# Mutating a nanobody against a winged helix-turn-helix domain

The surface this nanobody covers is mostly helical, with an exposed tyrosine among small polar and charged side chains, and some loop and strand at its edges. It belongs to a winged helix-turn-helix domain-containing protein from Halalkalirubrum salinum.

The target sequence: MASRPRSLADTGARDPDTATQQVFDALADTDSRLILGATETAMTAAEIAEACSIPLSTTYRKIDRLVETPLLEERTRFDADGDHCSEYVASVESLSIEFDTSGAAVELEMNGADSLAGLLGGPAAASAD

The starting nanobody: QVQLVESGGGLVQAGASLRLSCAASGSDFDGDYVVMGWYRQAPGKQRELVAAIRISRGTTNYADSVKGRFTISRDRAKNMVYLQMNSLKPEDTAVYYCNFNEGSDDGTINSWGQGTQVTVSS

The predicted pose of the binder on its target:
């Protein structure tokens, strides 16, 4: 019979899924918060980089992490010539955290009505690096 | 570190085409967040992005003023980036700089070429 005291703590820390941890990691990052604030309308990576004063390569790195969360949506836009580009828009208006006996639950208020219900653990927002 | 060698600039008349080339050496270009591209600076103006390409994915970005006229492309095997400039206008006159950028929280590589002059006469 295996002992699990560390595993229960690790499992408790990992009961928030990877998406939950990714949300908190992203919100801890100052550049990611600037990107979320700037993208009230859909923007290309270059437009985001300029608006936020972030190098384009860094912008891609932050965007890739954000689109793995429900916080930022990637949209494909094509013009009249059929060309495609990626644009990004923040998909949440607000976030709330509730604590209960089963752990922490984080609810995202999504643009367009649906809430993302789920168990998200971890501390409230922290400063970016 | 990363060295960039540009070529292809010159003097042309409006409506003509030019192709700029940028050879990169001195770094590993396989990273997922390597961006190369072209910026330009006209006299009395700030340097502005013209076109950029994310090397691993081929994702491109263009300034609105050049969309449909300029095309950025890459040759990963040769570590080359190209800017095909068609339908050139006098307002495209500037020094064009190749840029290599690889970002991380602590170790941003940001390298520039020497610049190549593009002059478009009316």

Each round mutates the baseline, meaning the best design so far. All structures and outcomes here are computed predictions, and none has been checked in the lab. Residues are numbered sequentially along each chain, not by an antibody scheme.

All three of the nanobody's binding loops reach the target in the starting model. In CDR1, Y33 and V35 lie against the helix carrying target L56, S57, Y60, R61 and D64. In CDR2, R54 forms a salt bridge with target D64, while N61 meets target A46 and Y60. CDR3 contacts target S57 and R61.

## Round 1: D32P and E102D

What happens with D32P in CDR1 and E102D in CDR3? The pair is predicted to be damaging, and the baseline stays.

Binder D32 sits near the like charge of target D64, and binder E102 only grazes target S57. Proline removes that charge but also restricts the backbone, which may distort CDR1. The variant cannot be placed reliably on the target, and neither mutation can be singled out.

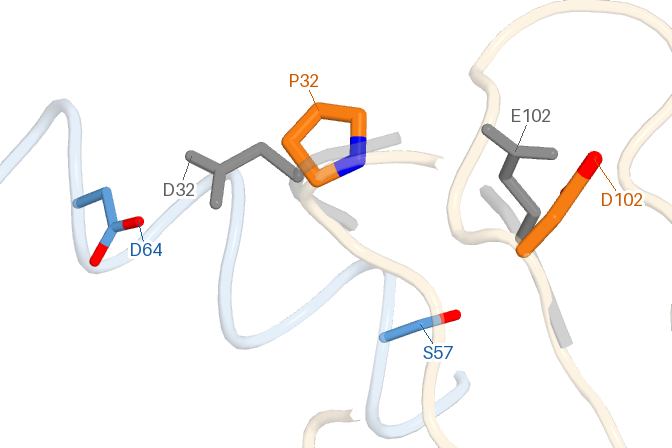
D32P and E102D near target S57 and D64, with old side chains in gray, new ones in orange and target residues in blue. In every panel, a dashed line is a polar contact in that particular model; a bond that most other predictions lack is treated as absent in the text.

## Round 2: Y33Q and R57F

How does the nanobody fare with Y33Q in CDR1 and R57F in CDR2? It is predicted to bind more weakly, so both are dropped.

Binder Y33 rests against target Y60, R61 and D64 and hydrogen-bonds to that aspartate, which binder R57 hardly reaches. No dependable pose emerges for the variant. Losing the tyrosine ring is a plausible cause, though the new phenylalanine may contribute.

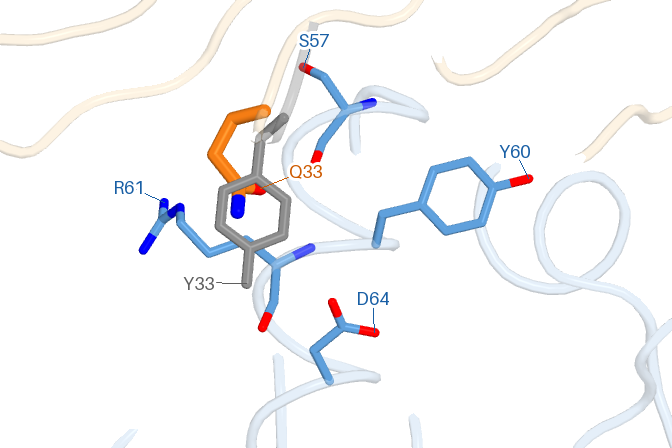
Y33Q laid onto the baseline pose, with target S57, Y60, R61 and D64.

## Round 3: G103V

What does G103V do in CDR3? On this baseline it is expected to hurt, and glycine stays.

Binder G103 hydrogen-bonds to target S57 through its backbone. Valine could in principle do the same, but its branched side chain needs more room and allows fewer backbone shapes. That may be why the variant's placement becomes uncertain.

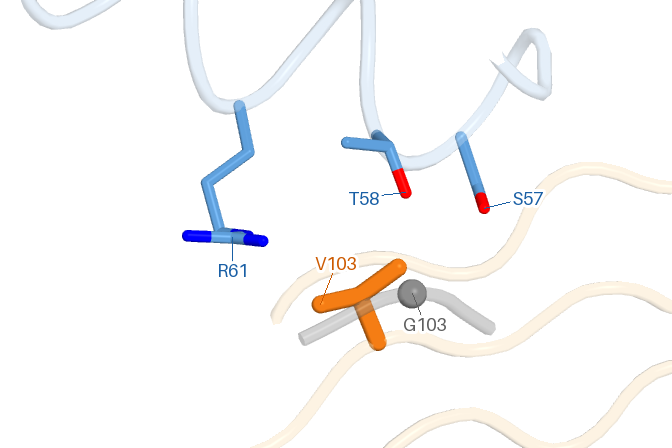
G103V laid onto the baseline pose, with target S57, T58 and R61.

## Round 4: T59S and T60L

What comes of the neighbouring CDR2 mutations T59S and T60L? Together they are predicted to be advantageous, and they enter the baseline.

Binder T59 only brushes target Y60, whereas S59 packs against it. Dropping threonine's methyl group may let the loop settle closer to the ring. Neither threonine nor leucine at binder position 60 holds a steady target contact here, but an indirect effect is possible, so the credit belongs to the pair.

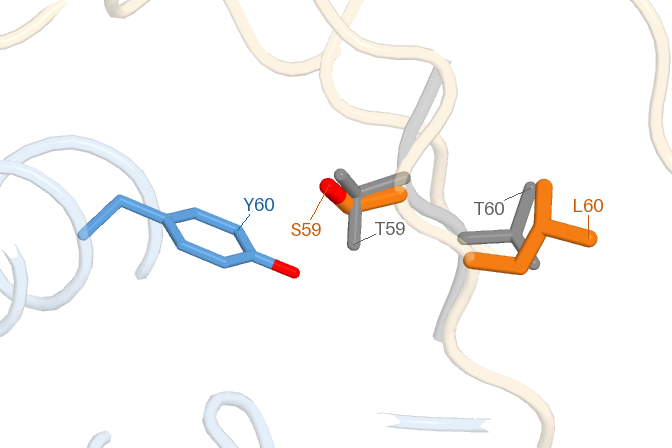
T59S and T60L beside target Y60.

## Round 5: S59T and T108R

What if S59T restores the CDR2 threonine while T108R changes CDR3? Predicted binding is much weaker, and neither is kept.

In the baseline, binder S59 leans on target Y60, while binder T108 lies against target P55 and hydrogen-bonds to T58. A long, charged arginine may fit that spot poorly, and the reversion may loosen the contact with the ring. Without a reliable pose, both remain guesses.

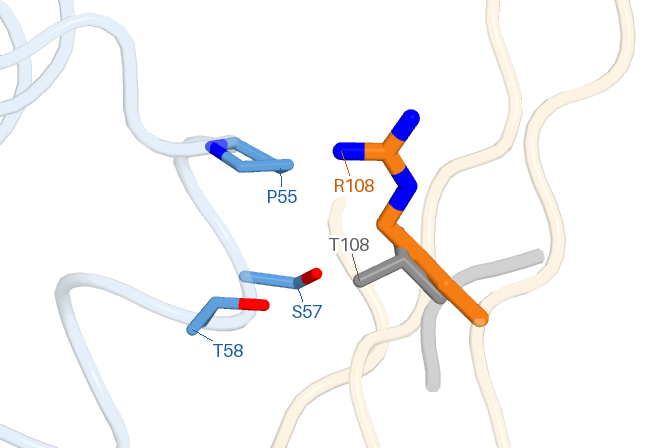
T108R laid onto the baseline pose, with target P55, S57 and T58.

## Round 6: G103V

How does G103V fare with binder S59 and L60 in place? It is predicted to be severely damaging and is set aside.

The glycine's backbone bond to target S57 is still present in the baseline, and the valine variant again finds no convincing position. The CDR2 changes apparently do not help CDR3 accommodate it.

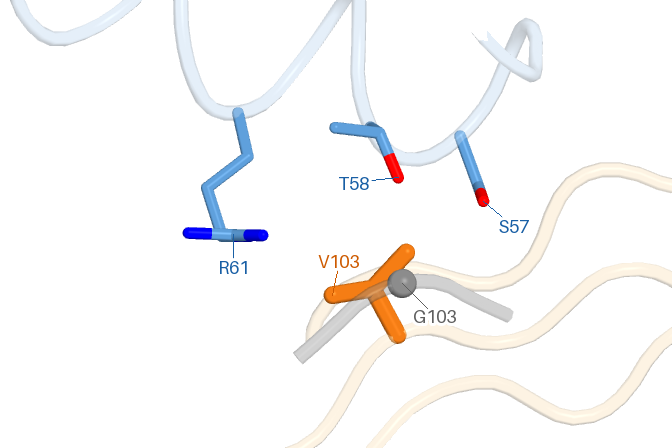
G103V overlaid on the baseline pose beside target S57, T58 and R61.

## Round 7: Y33Q and G103A

What about Y33Q paired with a smaller CDR3 substitution, G103A? The combination is expected to hurt, leaving the baseline unchanged.

The nanobody adopts a different pose, in which neither Q33 nor A103 keeps a steady hold on the target. The tyrosine's contacts with target Y60, R61 and D64 are gone, as is the glycine's bond to S57. Disturbing two footholds on one helix may explain the shift.

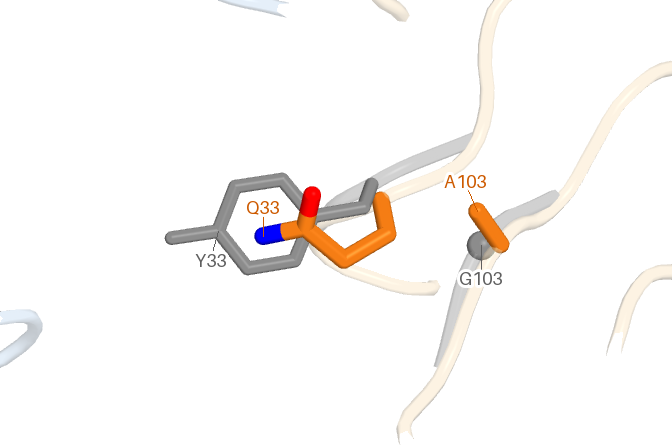
Y33Q and G103A with the old binder laid onto the new pose, where no target residue is close enough to be drawn.

## Round 8: R57N and N61L

How does CDR2 respond to R57N and N61L? The variant is predicted to bind far more weakly and is discarded.

Binder R57 makes only glancing contact with target D64. Binder N61 does more, nestling against target A46 and hydrogen-bonding to both its backbone and target Y60. Leucine is similar in size, but its side chain cannot form those bonds. That makes N61L the likelier cause, although it is not tested alone and the variant's pose is unresolved.

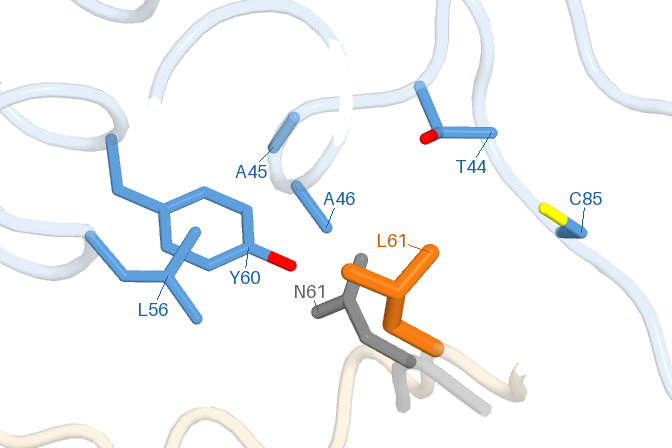
N61L among target T44, A45, A46, L56, Y60 and C85.

## Round 9: V35P and N61D

Where do V35P in CDR1 and N61D in CDR2 lead? They are expected to hurt badly, so the baseline stands.

Binder V35 sits against target L56, S57 and Y60, and proline could bend the backbone beneath that contact. Aspartate keeps the shape of binder N61 but loses its side-chain hydrogen-bond donor and brings negative charge near target E47. Either might account for the lack of a trustworthy pose.

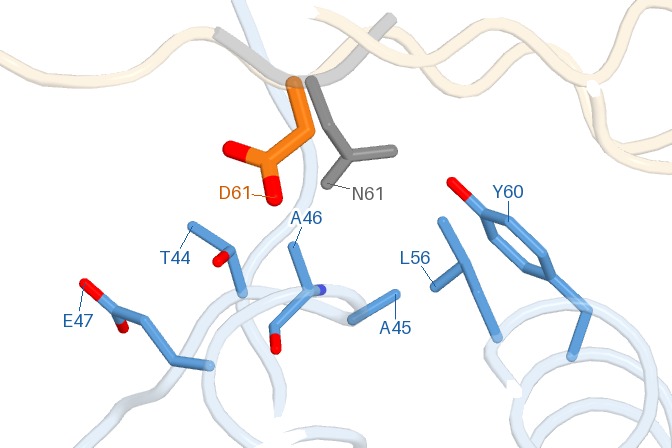
N61D laid onto the baseline pose, with target T44, A45, A46, E47, L56 and Y60.

## Round 10: Y33L

What is the effect of Y33L alone in CDR1? The model predicts weaker binding, and tyrosine is retained.

Leucine is hydrophobic, but it has neither the flat ring that lies across target Y60, R61 and D64 nor a hydroxyl to offer the aspartate. The variant does not dock with confidence. Alongside the two Y33Q variants, this suggests that the site favors the ring, the hydroxyl or both.

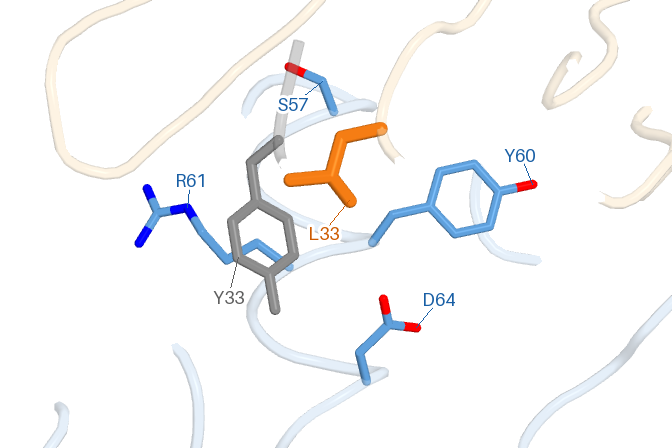
Y33L with target S57, Y60, R61 and D64.

## Round 11: N101D

What follows when N101D adds a negative charge to CDR3? The nanobody is predicted to bind more tightly, and this becomes the baseline.

Binder N101 hydrogen-bonds to the side chain and backbone of target S57. D101 keeps those bonds, packs against the serine and also reaches the backbone of target L56. These two target residues begin a helix, where exposed backbone NH groups tend to welcome a carboxylate. That probably outweighs the loss of the bond between binder T108 and target T58.

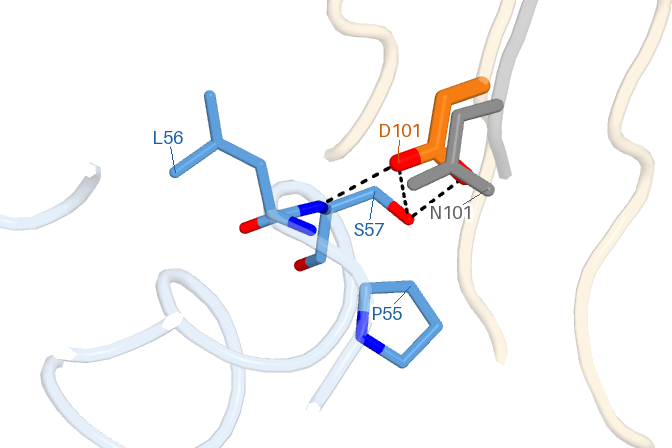
N101D beside target P55, L56 and S57.

## Round 12: R57K

Does R57K in CDR2 make a difference? It is predicted to be tolerated, with no clear gain, so arginine stays.

Both side chains merely skim target D64, and both are positive, which fits the similar outcome. Binder D32 also loses its close approach to the like charge of target D64, without evident benefit.

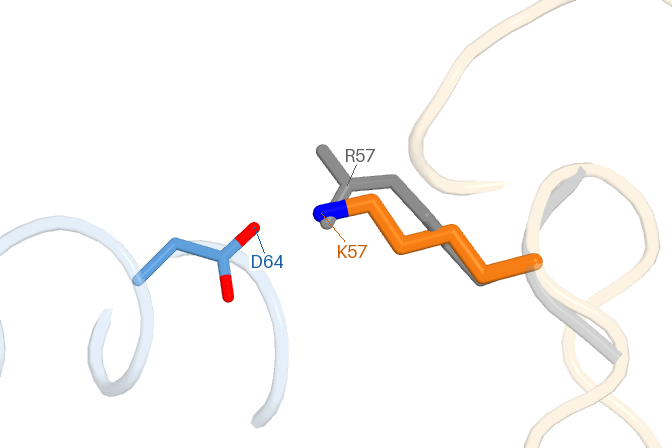
R57K near target D64.

## Round 13: V35Q and A52T

How do V35Q in CDR1 and A52T in CDR2 play out? The pair is predicted to be highly damaging and is not carried forward.

Binder Q35 touches target L56, S57 and Y60, as valine does. Binder T52 presses on target L56, which alanine scarcely reaches, and binder S59 gains contact with target H84. These contacts do not explain the loss, though crowding or burial of unpaired polar groups might.

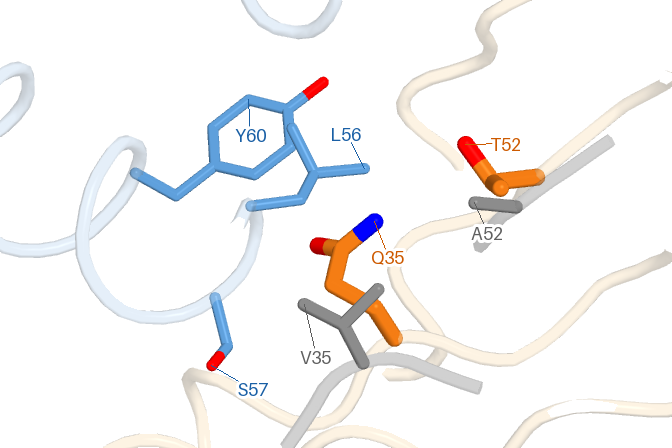
V35Q and A52T with target L56, S57 and Y60.

## Round 14: G103V

What does G103V do on the baseline that carries D101? Here it is expected to help, and it joins the baseline.

Binder V103 keeps the backbone bond to target S57 and adds packing against target S57, T58 and R61. In exchange, binder S104 loses a backbone bond to target R61, and binder T108 comes away from target P55.

This variant differs from that of round 6 only by N101D, so the valine's predicted benefit depends on that mutation. The aspartate may anchor CDR3 well enough for a branched side chain to settle against the helix.

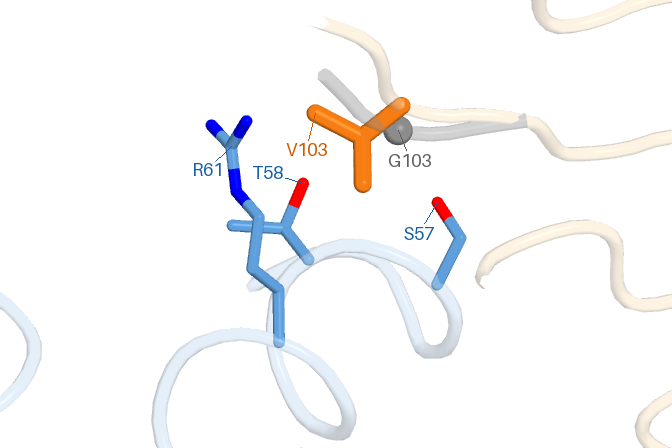
G103V with target S57, T58 and R61.

## Round 15: D101G

What happens when D101G removes a CDR3 side chain? Modelled binding weakens sharply, and aspartate remains.

Glycine has no carboxylate to offer the backbone of target L56 and S57 or the serine's hydroxyl, and it makes the loop more flexible. The variant has no well-defined pose, consistent with binder D101 acting as an anchor.

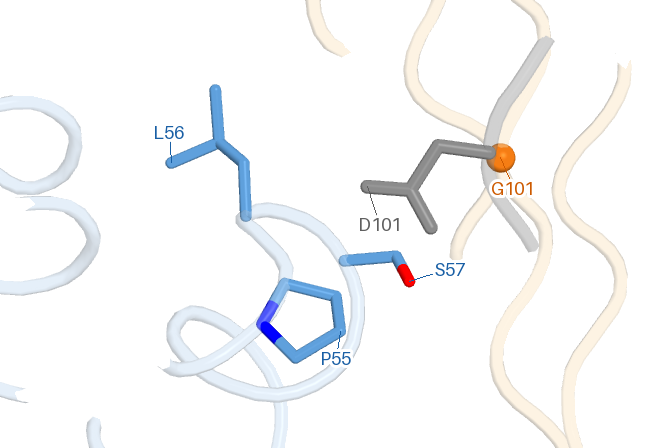
D101G laid onto the baseline pose, with target P55, L56 and S57.

## Round 16: D105E

What does lengthening an acidic CDR3 residue with D105E do? The mutation is predicted to be roughly neutral, and the baseline is kept.

Binder D105 forms a salt bridge with target R61 in the starting design, but by now the two hardly meet. E105 has no lasting target contact, so little seems to be at stake.

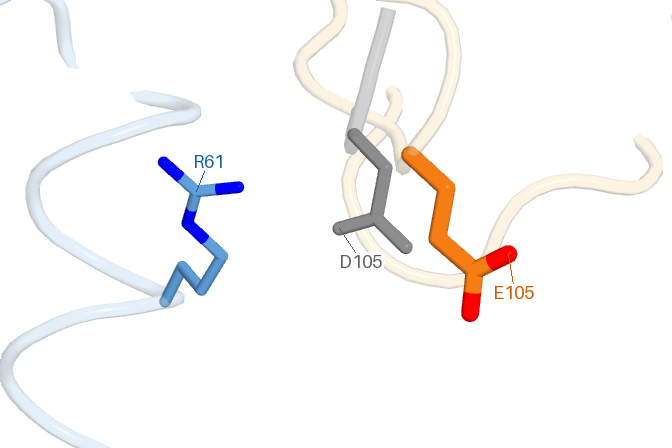
D105E with target R61.

## The resulting design

The best design is the one from round 14, carrying T59S, T60L, N101D and G103V. It is predicted to be far better than the starting nanobody, and its interface is modelled with confidence.

Its sequence: QVQLVESGGGLVQAGASLRLSCAASGSDFDGDYVVMGWYRQAPGKQRELVAAIRISRGSLNYADSVKGRFTISRDRAKNMVYLQMNSLKPEDTAVYYCNFDEVSDDGTINSWGQGTQVTVSS

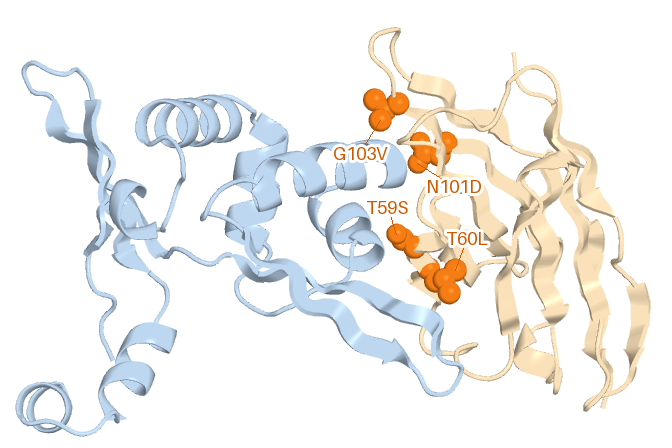
The whole final complex, with the target in pale blue, the binder in pale orange and side chains that differ from the start as orange spheres.

## What this target wants from a binder

The predictions favor a binder that grips the target helix running from L56 to D64. At its start, they prefer aspartate at binder position 101, bonding to the backbone of target L56 and S57. With that aspartate present, valine at binder position 103 adds useful packing. With asparagine there instead, the same valine is expected to hurt.

Around target Y60, the favored arrangement has an aromatic binder Y33, a compact nonpolar V35 and an N61 whose amide can both donate and accept hydrogen bonds. Binder S59 and L60 are favored as a pair, touching target Y60 and D83 respectively in the final model. Binder R54 keeps its salt bridge to target D64, although no round tests it. Like-for-like swaps at the peripheral binder positions 57 and 105 change little.

The predictions argue against leucine at binder position 33 and glycine at 101. On the less certain evidence of paired mutations, they also disfavor glutamine at binder position 33, proline or glutamine at 35, leucine or aspartate at 61, and arginine at 108.